# A nanobody on the strands and loops of a minor capsid protein

The surface this nanobody covers on its target, a minor capsid protein from Lactobacillales, is built mainly from strands, with loops and a little helix alongside. Aromatic rings lie there among polar and charged side chains. All structures and binding effects described here are computed rather than measured, and they may be mistaken.

Target sequence: MLKVDPKMLVDTIKYSEYQGTDDVYQEAKYAEPIIIDYVRIDRNQVFSRDATQTKVIAEAVIFCFASATDPLPEFKEQSLIIFDGKEYILQRVITNKEPFQNVIFNYELEVL

Starting nanobody: EVQLVESGGGLVQAGGSLRLSCVASGIDISRHFMAWYRQPPGNERDWVATIPYRFTMYADSVKGRFTVSRDNAKNTLYLQMNSLEPEDTATYYCWDMRSGIWGQGTLVTVSS

This is the structural model for those sequences.
Amino acid sequence: MLKVDPKMLVDTIKYSEYQGTDDVYQEAKYAEPIIIDYVRIDRNQVFSRDATQTKVIAEAVIFCFASATDPLPEFKEQSLIIFDGKEYILQRVITNKEPFQNVIFNYELEVL
Amino acid sequence: EVQLVESGGGLVQAGGSLRLSCVASGIDISRHFMAWYRQPPGNERDWVATIPYRFTMYADSVKGRFTVSRDNAKNTLYLQMNSLEPEDTATYYCWDMRSGIWGQGTLVTVSS
Repeated sequence: MLKVDPKMLVDTIKYSEYQGTDDVYQEAKYAEPIIIDYVRIDRNQVFSRDATQTKVIAEAVIFCFASATDPLPEFKEQSLIIFDGKEYILQRVITNKEPFQNVIFNYELEVL
Repeated sequence: EVQLVESGGGLVQAGGSLRLSCVASGIDISRHFMAWYRQPPGNERDWVATIPYRFTMYADSVKGRFTVSRDNAKNTLYLQMNSLEPEDTATYYCWDMRSGIWGQGTLVTVSS
């Protein structure tokens, strides 16, 4: 069983789940923010590996671990992630699973 | 074809050291969660260490004795094992969490 040292998981984020677009104004709708504790924020930018152009594809990556992160929702792309006093849009959710069970080990959340 | 190939196993006396390598081909592992597992004779495969691309996590039984690292230029994962004990005798496997692919394993035997 994979283990994560809780002392590595010192960050907190807020998460507001994307709920679709307002029919009248074509604006995104979001659920009430929830506070998610015991995550790790890597604030280094992620760049595209496209040979033709270097492009920033994420400003940060948030690591959420099933064994420690509380709560651990089913993250939805286009949702808001809030930390450092700034709102980010969730671009991509990478799911990593345990090797011998079909259960989630962690998520990597790429945000812009 | 995607492959992970371990090497560096062998017979070593207690207190000795070995360095294991895991070379990936057909897949770029530079930003993957990679892990080392071991399977003692007649036992289940146990977690040893995990390396996300910027930090490491270890099982309690190996902390301070084992160091995981990677060389992204060579697409290679390493496990440096020091102060080996007979209880460390096992087949050691590397594993790519994102793809779910295992190596074939390399046998480490630690004699008294």

Numbering runs sequentially along each chain and follows no antibody scheme. Target residues are always identified as such, and all others belong to the binder. Each candidate is made from the incumbent, the best design so far, and compared with it.

## The strand face around target Phe63 and Glu108

Per the model, Phe33→Leu in CDR1 leaves binding about level with the incumbent's. Phe33 lies across target Phe63, Phe65, Phe105, Asn106 and Glu108. Leucine keeps target Phe105 and reaches target Asn96, giving up the rest. The ring's broad contact apparently brings little net benefit over a smaller hydrophobic group. The starting design stays.

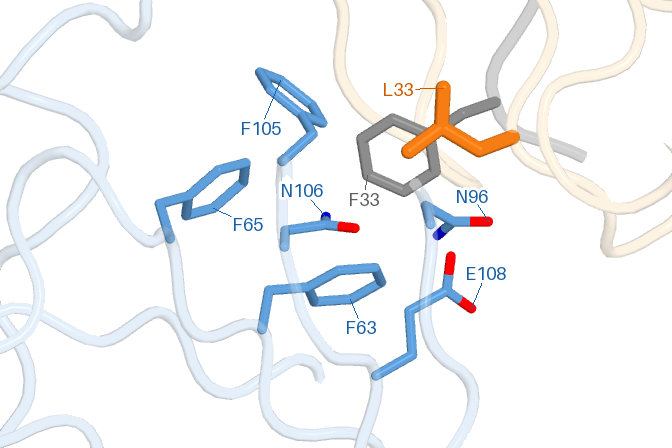
Phe33→Leu, with the old side chain gray, the new one orange, and target residues including Phe63, Asn96 and Phe105 blue. Each close-up shows one of several predicted models, with close polar atoms joined by dashes; the description keeps to bonds found in a majority of the models.

The variant combining Tyr53→Val and Phe55→Ser in CDR2 is predicted to bind worse than the incumbent. Both original rings touch target Phe63, and Phe55 also meets target Met8 and Arg40. The candidate cannot be placed reliably, so its contacts are unknown. Lost aromatic packing is a plausible cause, but neither edit can be singled out.

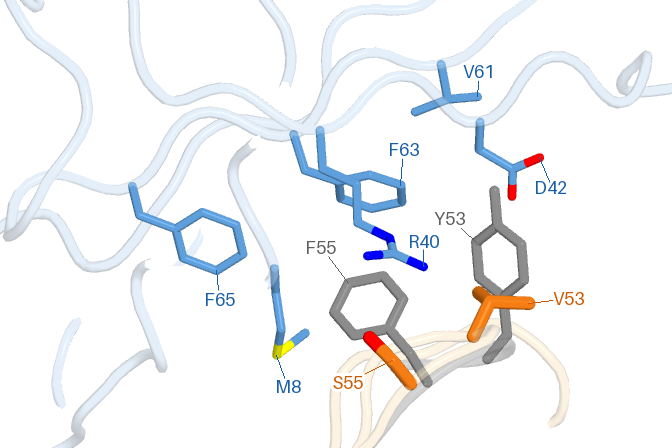
Tyr53→Val and Phe55→Ser, with the variant laid onto the earlier pose, near target Met8, Arg40 and Phe63.

The Arg98→Lys mutant, altered in CDR3, is expected to bind less avidly than the incumbent. Arg98 rests against target Ile94 and forms a salt bridge with target Glu108, despite the nearby positive charge of target Arg92. No dependable pose emerges for lysine. Since the charge is conserved, arginine's reach or its flat guanidinium group may be what matters.

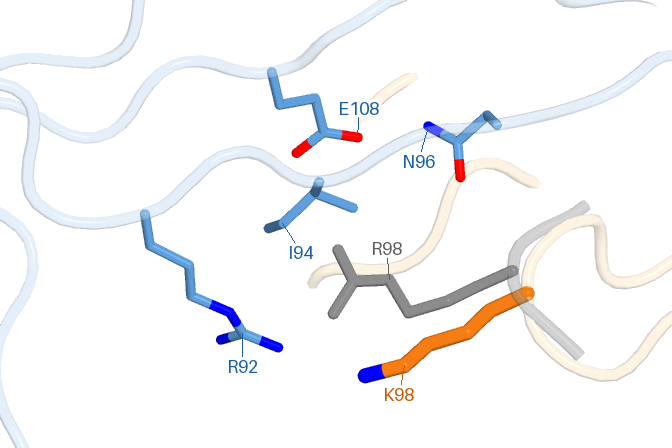
Arg98→Lys beside target Arg92, Ile94 and Glu108.

With Tyr53→Arg in CDR2, modelled binding falls below the incumbent's. A flexible cation replaces the ring that lay against target Phe63, and the resulting pose is uncertain. This edit tests position 53 alone and suggests that the site suits an aromatic side chain.

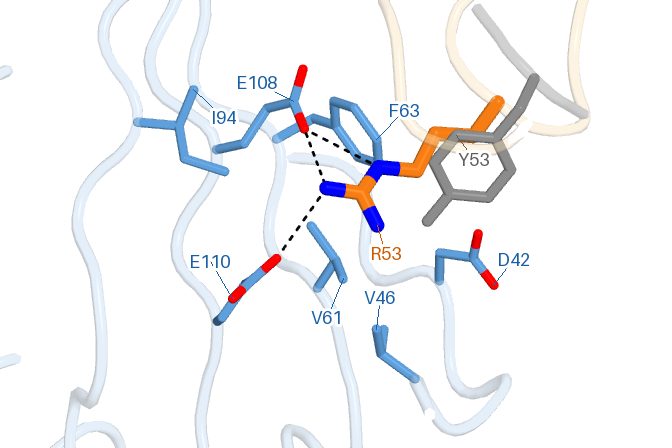
Tyr53→Arg among target Asp42, Val61, Phe63 and Glu108.

The Phe33→Ser variant, back in CDR1, is judged by the model to bind far better than the incumbent. The ring's contacts with the target's aromatic cluster give way to hydrogen bonds with target Asn96 and Glu108, while Met57 gains contact with target Phe105. A small hydroxyl-bearing side chain probably satisfies polar groups that phenylalanine or leucine can only cover. Ser33 is carried forward.

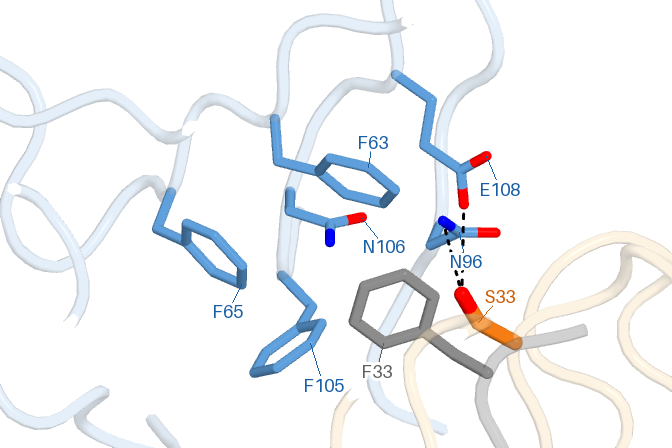
Phe33→Ser with target Phe63, Phe65, Asn96, Phe105 and Glu108.

The Ser33→Asp mutant is expected to hold the target less tightly than the new incumbent. Aspartate still hydrogen-bonds to target Asn96, but it sets a negative charge beside target Glu108, where serine offered a hydrogen bond. Repulsion is the likely cost, although Arg31 also loses touch with target Val46.

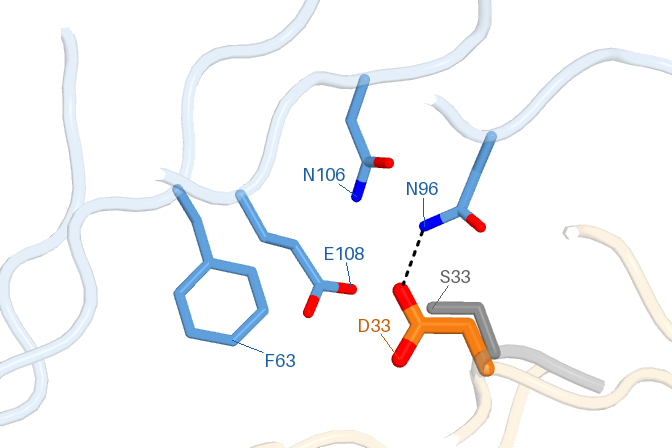
Ser33→Asp next to target Asn96 and Glu108.

## The target segment from Arg40 to Arg49

After Arg31→Leu in CDR1, computed binding drops far below the incumbent's. Arg31 leans on target Val46, close to the like charge of target Arg49. Leucine removes that charge pairing but only grazes target Val46, Phe47 and Ile57. The longer side chain may supply useful packing, though the contacts do not fully explain so large a loss.

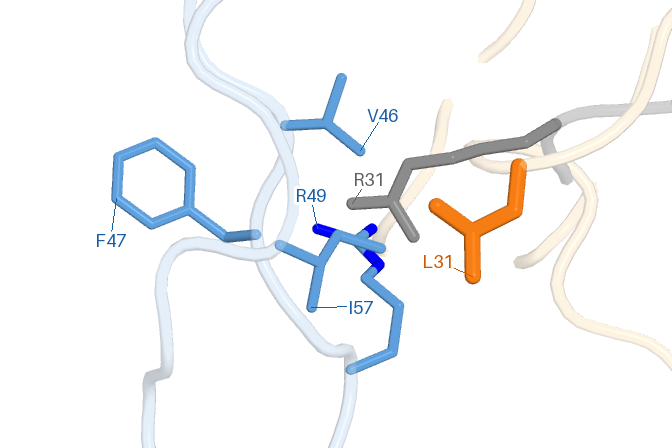
Arg31→Leu near target Val46, Phe47, Arg49 and Ile57.

Set against the incumbent, the Phe55→Gln variant in CDR2 is predicted to bind worse. Phe55 nestles among target Met8, Arg40, Phe63 and Phe65, whereas glutamine merely brushes the target stretch from Arg40 to Asn44. The binder shifts, and its losses include the salt bridge from Asp28 to target Arg49 and the hydrogen bond from Ser33 to target Asn96. The ring seems to help seat the whole nanobody.

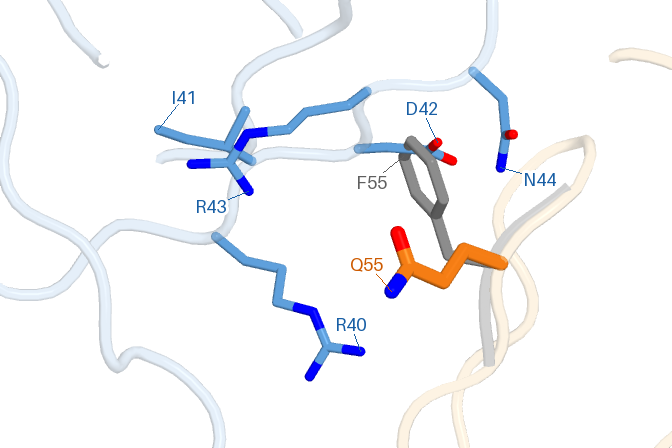
Phe55→Gln, with the old binder laid onto the new pose, beside target Arg40, Asp42 and Asn44.

## Around target Pro99 and Phe105

The mutant carrying Ser30→Asp in CDR1 and Trp95→Phe in CDR3 is expected to bind more avidly than the incumbent. Ser30 only skims target Arg49, and Asp30 finds no steady partner in this structure, although its charge complements that arginine. Phe95 sits against target Pro99 as tryptophan did, and Ser33 gains packing against target Asn96. This comparison cannot divide the credit between the edits, and both are carried forward.

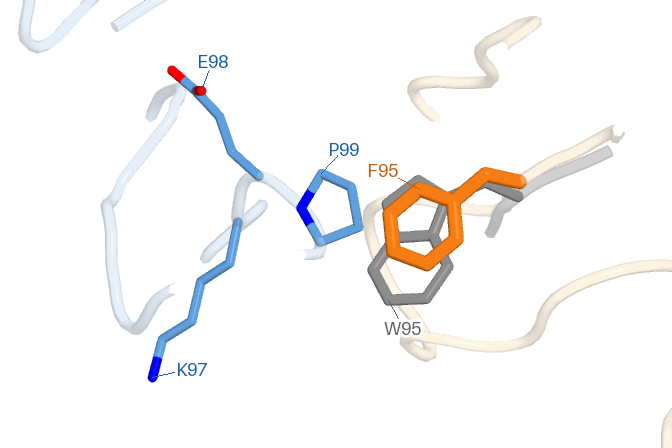
Trp95→Phe with target Lys97, Glu98 and Pro99.

Per the model, Pro52→Tyr in CDR2 moves binding upward from the incumbent's. Proline touches target Phe65 and Phe105. Tyrosine keeps both and extends to target Val4 and Met8. Fuller coverage of this hydrophobic patch probably outweighs the accompanying changes: Phe55 leaves target Phe65, and Arg54 comes near the like charge of target Arg40. Tyr52 joins the incumbent.

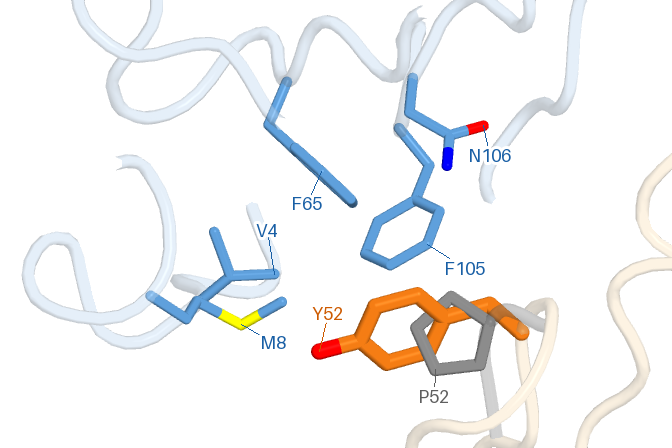
Pro52→Tyr among target Val4, Met8, Phe65 and Phe105.

The Phe95→Trp variant, which restores the original CDR3 residue, is computed to bind worse than the incumbent. Either ring meets target Pro99, so that contact does not explain the difference. With tryptophan, Tyr52 loses target Val4 and Ser33 trades packing against target Asn96 for a hydrogen bond to target Glu108, hinting that the bulkier ring alters the fit elsewhere. The reversal isolates position 95 and supports keeping phenylalanine in this background.

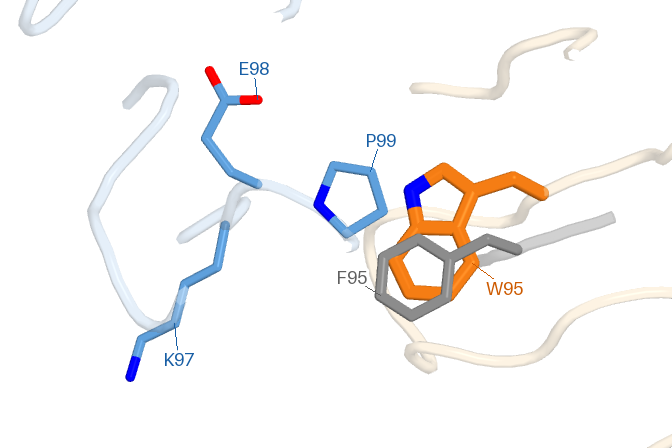
Phe95→Trp beside target Lys97, Glu98 and Pro99.

## CDR1 and the target loop at Arg49

The Asp30→Trp mutant is expected to bind far less avidly than the incumbent. In the incumbent's current structure, Asp30 forms a salt bridge with target Arg49. Tryptophan instead lies against target Val46 and Arg49, and the pose shifts, parting Tyr52 from target Val4 and Tyr53 from target Asp42. The added surface appears a poor exchange for the charge pair and the earlier seating.

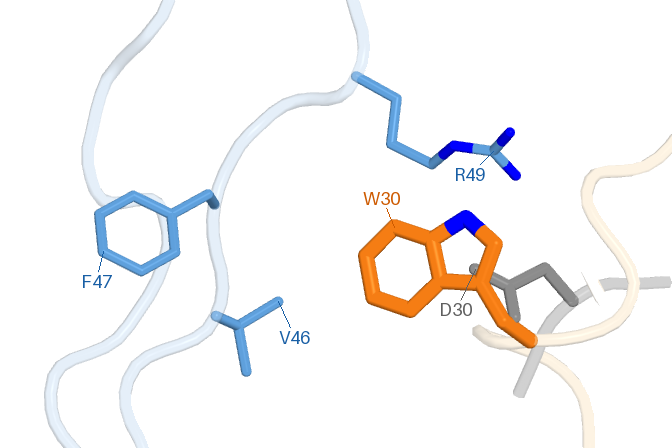
Asp30→Trp with target Val46, Phe47 and Arg49.

When Asp30→Trp is combined with Arg54→Thr in CDR2, modelled binding moves downward from the incumbent's. The salt bridge is again lost and the pose again shifts, with tryptophan spread along the target from Val46 to Arg49. Threonine removes the positive charge near target Arg40, hydrogen-bonds to target Asp42 and touches target Asn44. The loss is milder than with Trp30 alone, so Thr54 may compensate in part, but it is not tested on its own.

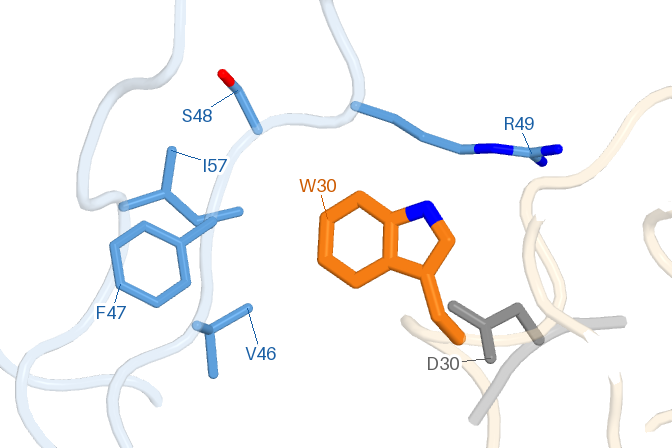
Asp30→Trp near target Val46, Phe47, Ser48 and Arg49.

The Asp30→Phe variant is judged by the model to bind far worse than the incumbent. Phenylalanine surrenders the salt bridge to target Arg49 and finds no lasting contact in return. Tyr52 and Tyr53 lose the same partners as with tryptophan. Together, these candidates suggest that negative charge serves this position better than aromatic bulk, whether or not the ring reaches the target.

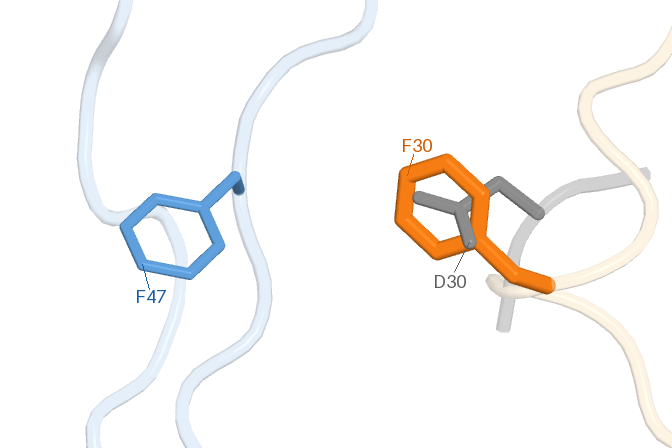
Asp30→Phe, with the old binder laid onto the new pose, near target Phe47.

The mutant pairing Arg31→Ser in CDR1 with Phe95→Tyr in CDR3 is expected to bind much more weakly than the incumbent. Serine lacks arginine's hold on target Val46, while Tyr95 keeps the contact with target Pro99 and Met97 loses target Glu98. The result echoes the earlier loss of Arg31, but the added hydroxyl at position 95 could also contribute.

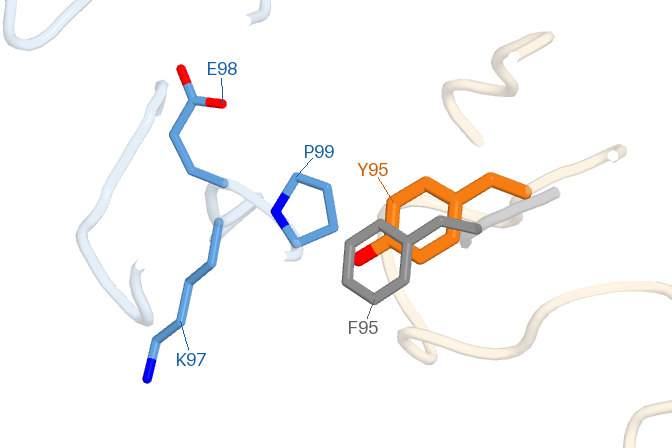
Phe95→Tyr beside target Lys97, Glu98 and Pro99.

With Asp28→Glu in CDR1, predicted binding declines relative to the incumbent's. Glutamate preserves the salt bridge to target Arg49 and adds packing against it. Yet the binder shifts, and Ser33, Tyr52 and Tyr53 lose their packing with target Asn96, Val4 and Asp42, respectively. Accommodating a longer acid may displace contacts well beyond the salt bridge itself.

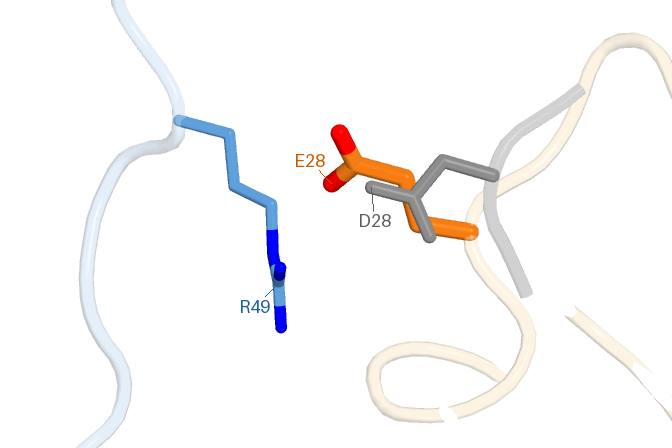
Asp28→Glu, with the old binder laid onto the new pose, beside target Arg49.

## The target strand at Asn96 and Lys97

The variant with Arg54→Leu in CDR2 and Met97→Phe in CDR3 is computed to bind worse than the incumbent. Leucine removes the like charge near target Arg40 but has no stable partner. Met97 touches target Glu98 and Phe105, and its backbone hydrogen-bonds to that of target Lys97. Phe97 contacts target Asn96, Lys97 and Phe105 without that bond. Disturbed backbone pairing is a reasonable explanation, though the edits are not separated.

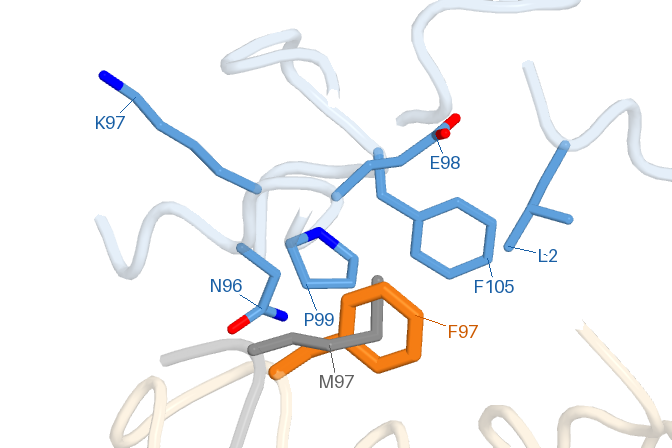
Met97→Phe among target Asn96, Lys97, Glu98 and Phe105.

The Ser33→Arg mutant in CDR1 is expected to bind far less avidly than the incumbent. Serine fits against target Asn96, whereas the arginine candidate has no trustworthy pose. Although arginine could in principle pair with target Glu108, the site may lack room for a long charged chain, especially with Arg98 already engaging that glutamate.

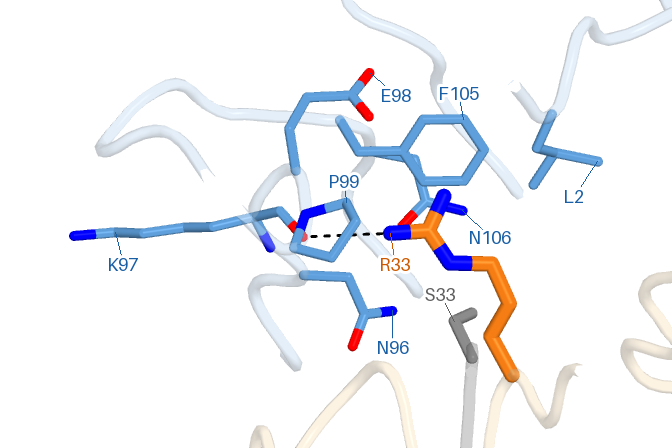
Ser33→Arg near target Asn96, Phe105 and Asn106.

## The interface as a whole

The best design carries Ser30→Asp, Phe33→Ser, Pro52→Tyr and Trp95→Phe. It is predicted to bind far better than the starting nanobody, and its interface is modelled with confidence.

Final nanobody: EVQLVESGGGLVQAGGSLRLSCVASGIDIDRHSMAWYRQPPGNERDWVATIYYRFTMYADSVKGRFTVSRDNAKNTLYLQMNSLEPEDTATYYCFDMRSGIWGQGTLVTVSS

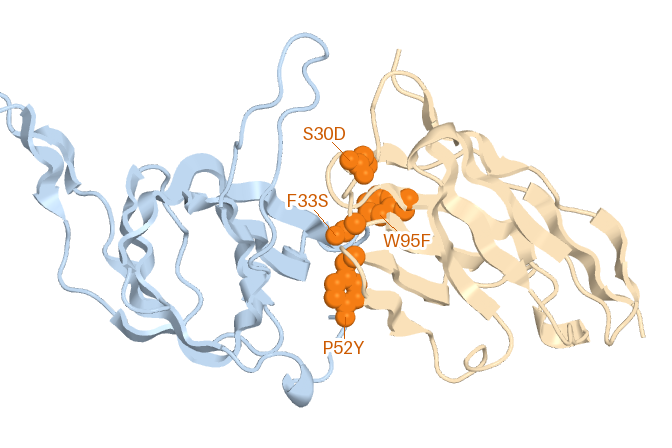
The final complex, with the target pale blue, the binder pale orange and the side chains that differ from the start as orange spheres.

On the strand face, the predictions favor a small, neutral, polar residue at binder position 33, facing target Asn96. Serine gives the largest predicted gain, and the hydrophobic and charged alternatives all do less well. Its hydrogen bond to target Glu108 is absent from the best design and present in several weaker candidates, so size and polarity seem to matter more than that particular bond.

Aromatic rings are favored in CDR2: Tyr52 over target Val4, Met8, Phe65 and Phe105, Tyr53 against target Phe63 and Asp42, and Phe55 against target Met8 and Arg40. In CDR3, phenylalanine is preferred to tryptophan at position 95 beside target Pro99, and arginine to lysine at position 98 beside target Glu108. The backbone pairing of Met97 looks worth preserving, on weaker evidence. Framework Tyr37, Arg45 and Trp102 cover the target loop at Pro99 and Phe100, but no edit tests them.

At the target loop bearing Val46 and Arg49, the predictions favor short acids at binder positions 28 and 30, with arginine at 31. They argue against aromatic bulk at 30, a longer acid at 28 and a charge of either sign at 33, and more generally against adding a local contact at the price of shifting the whole binder.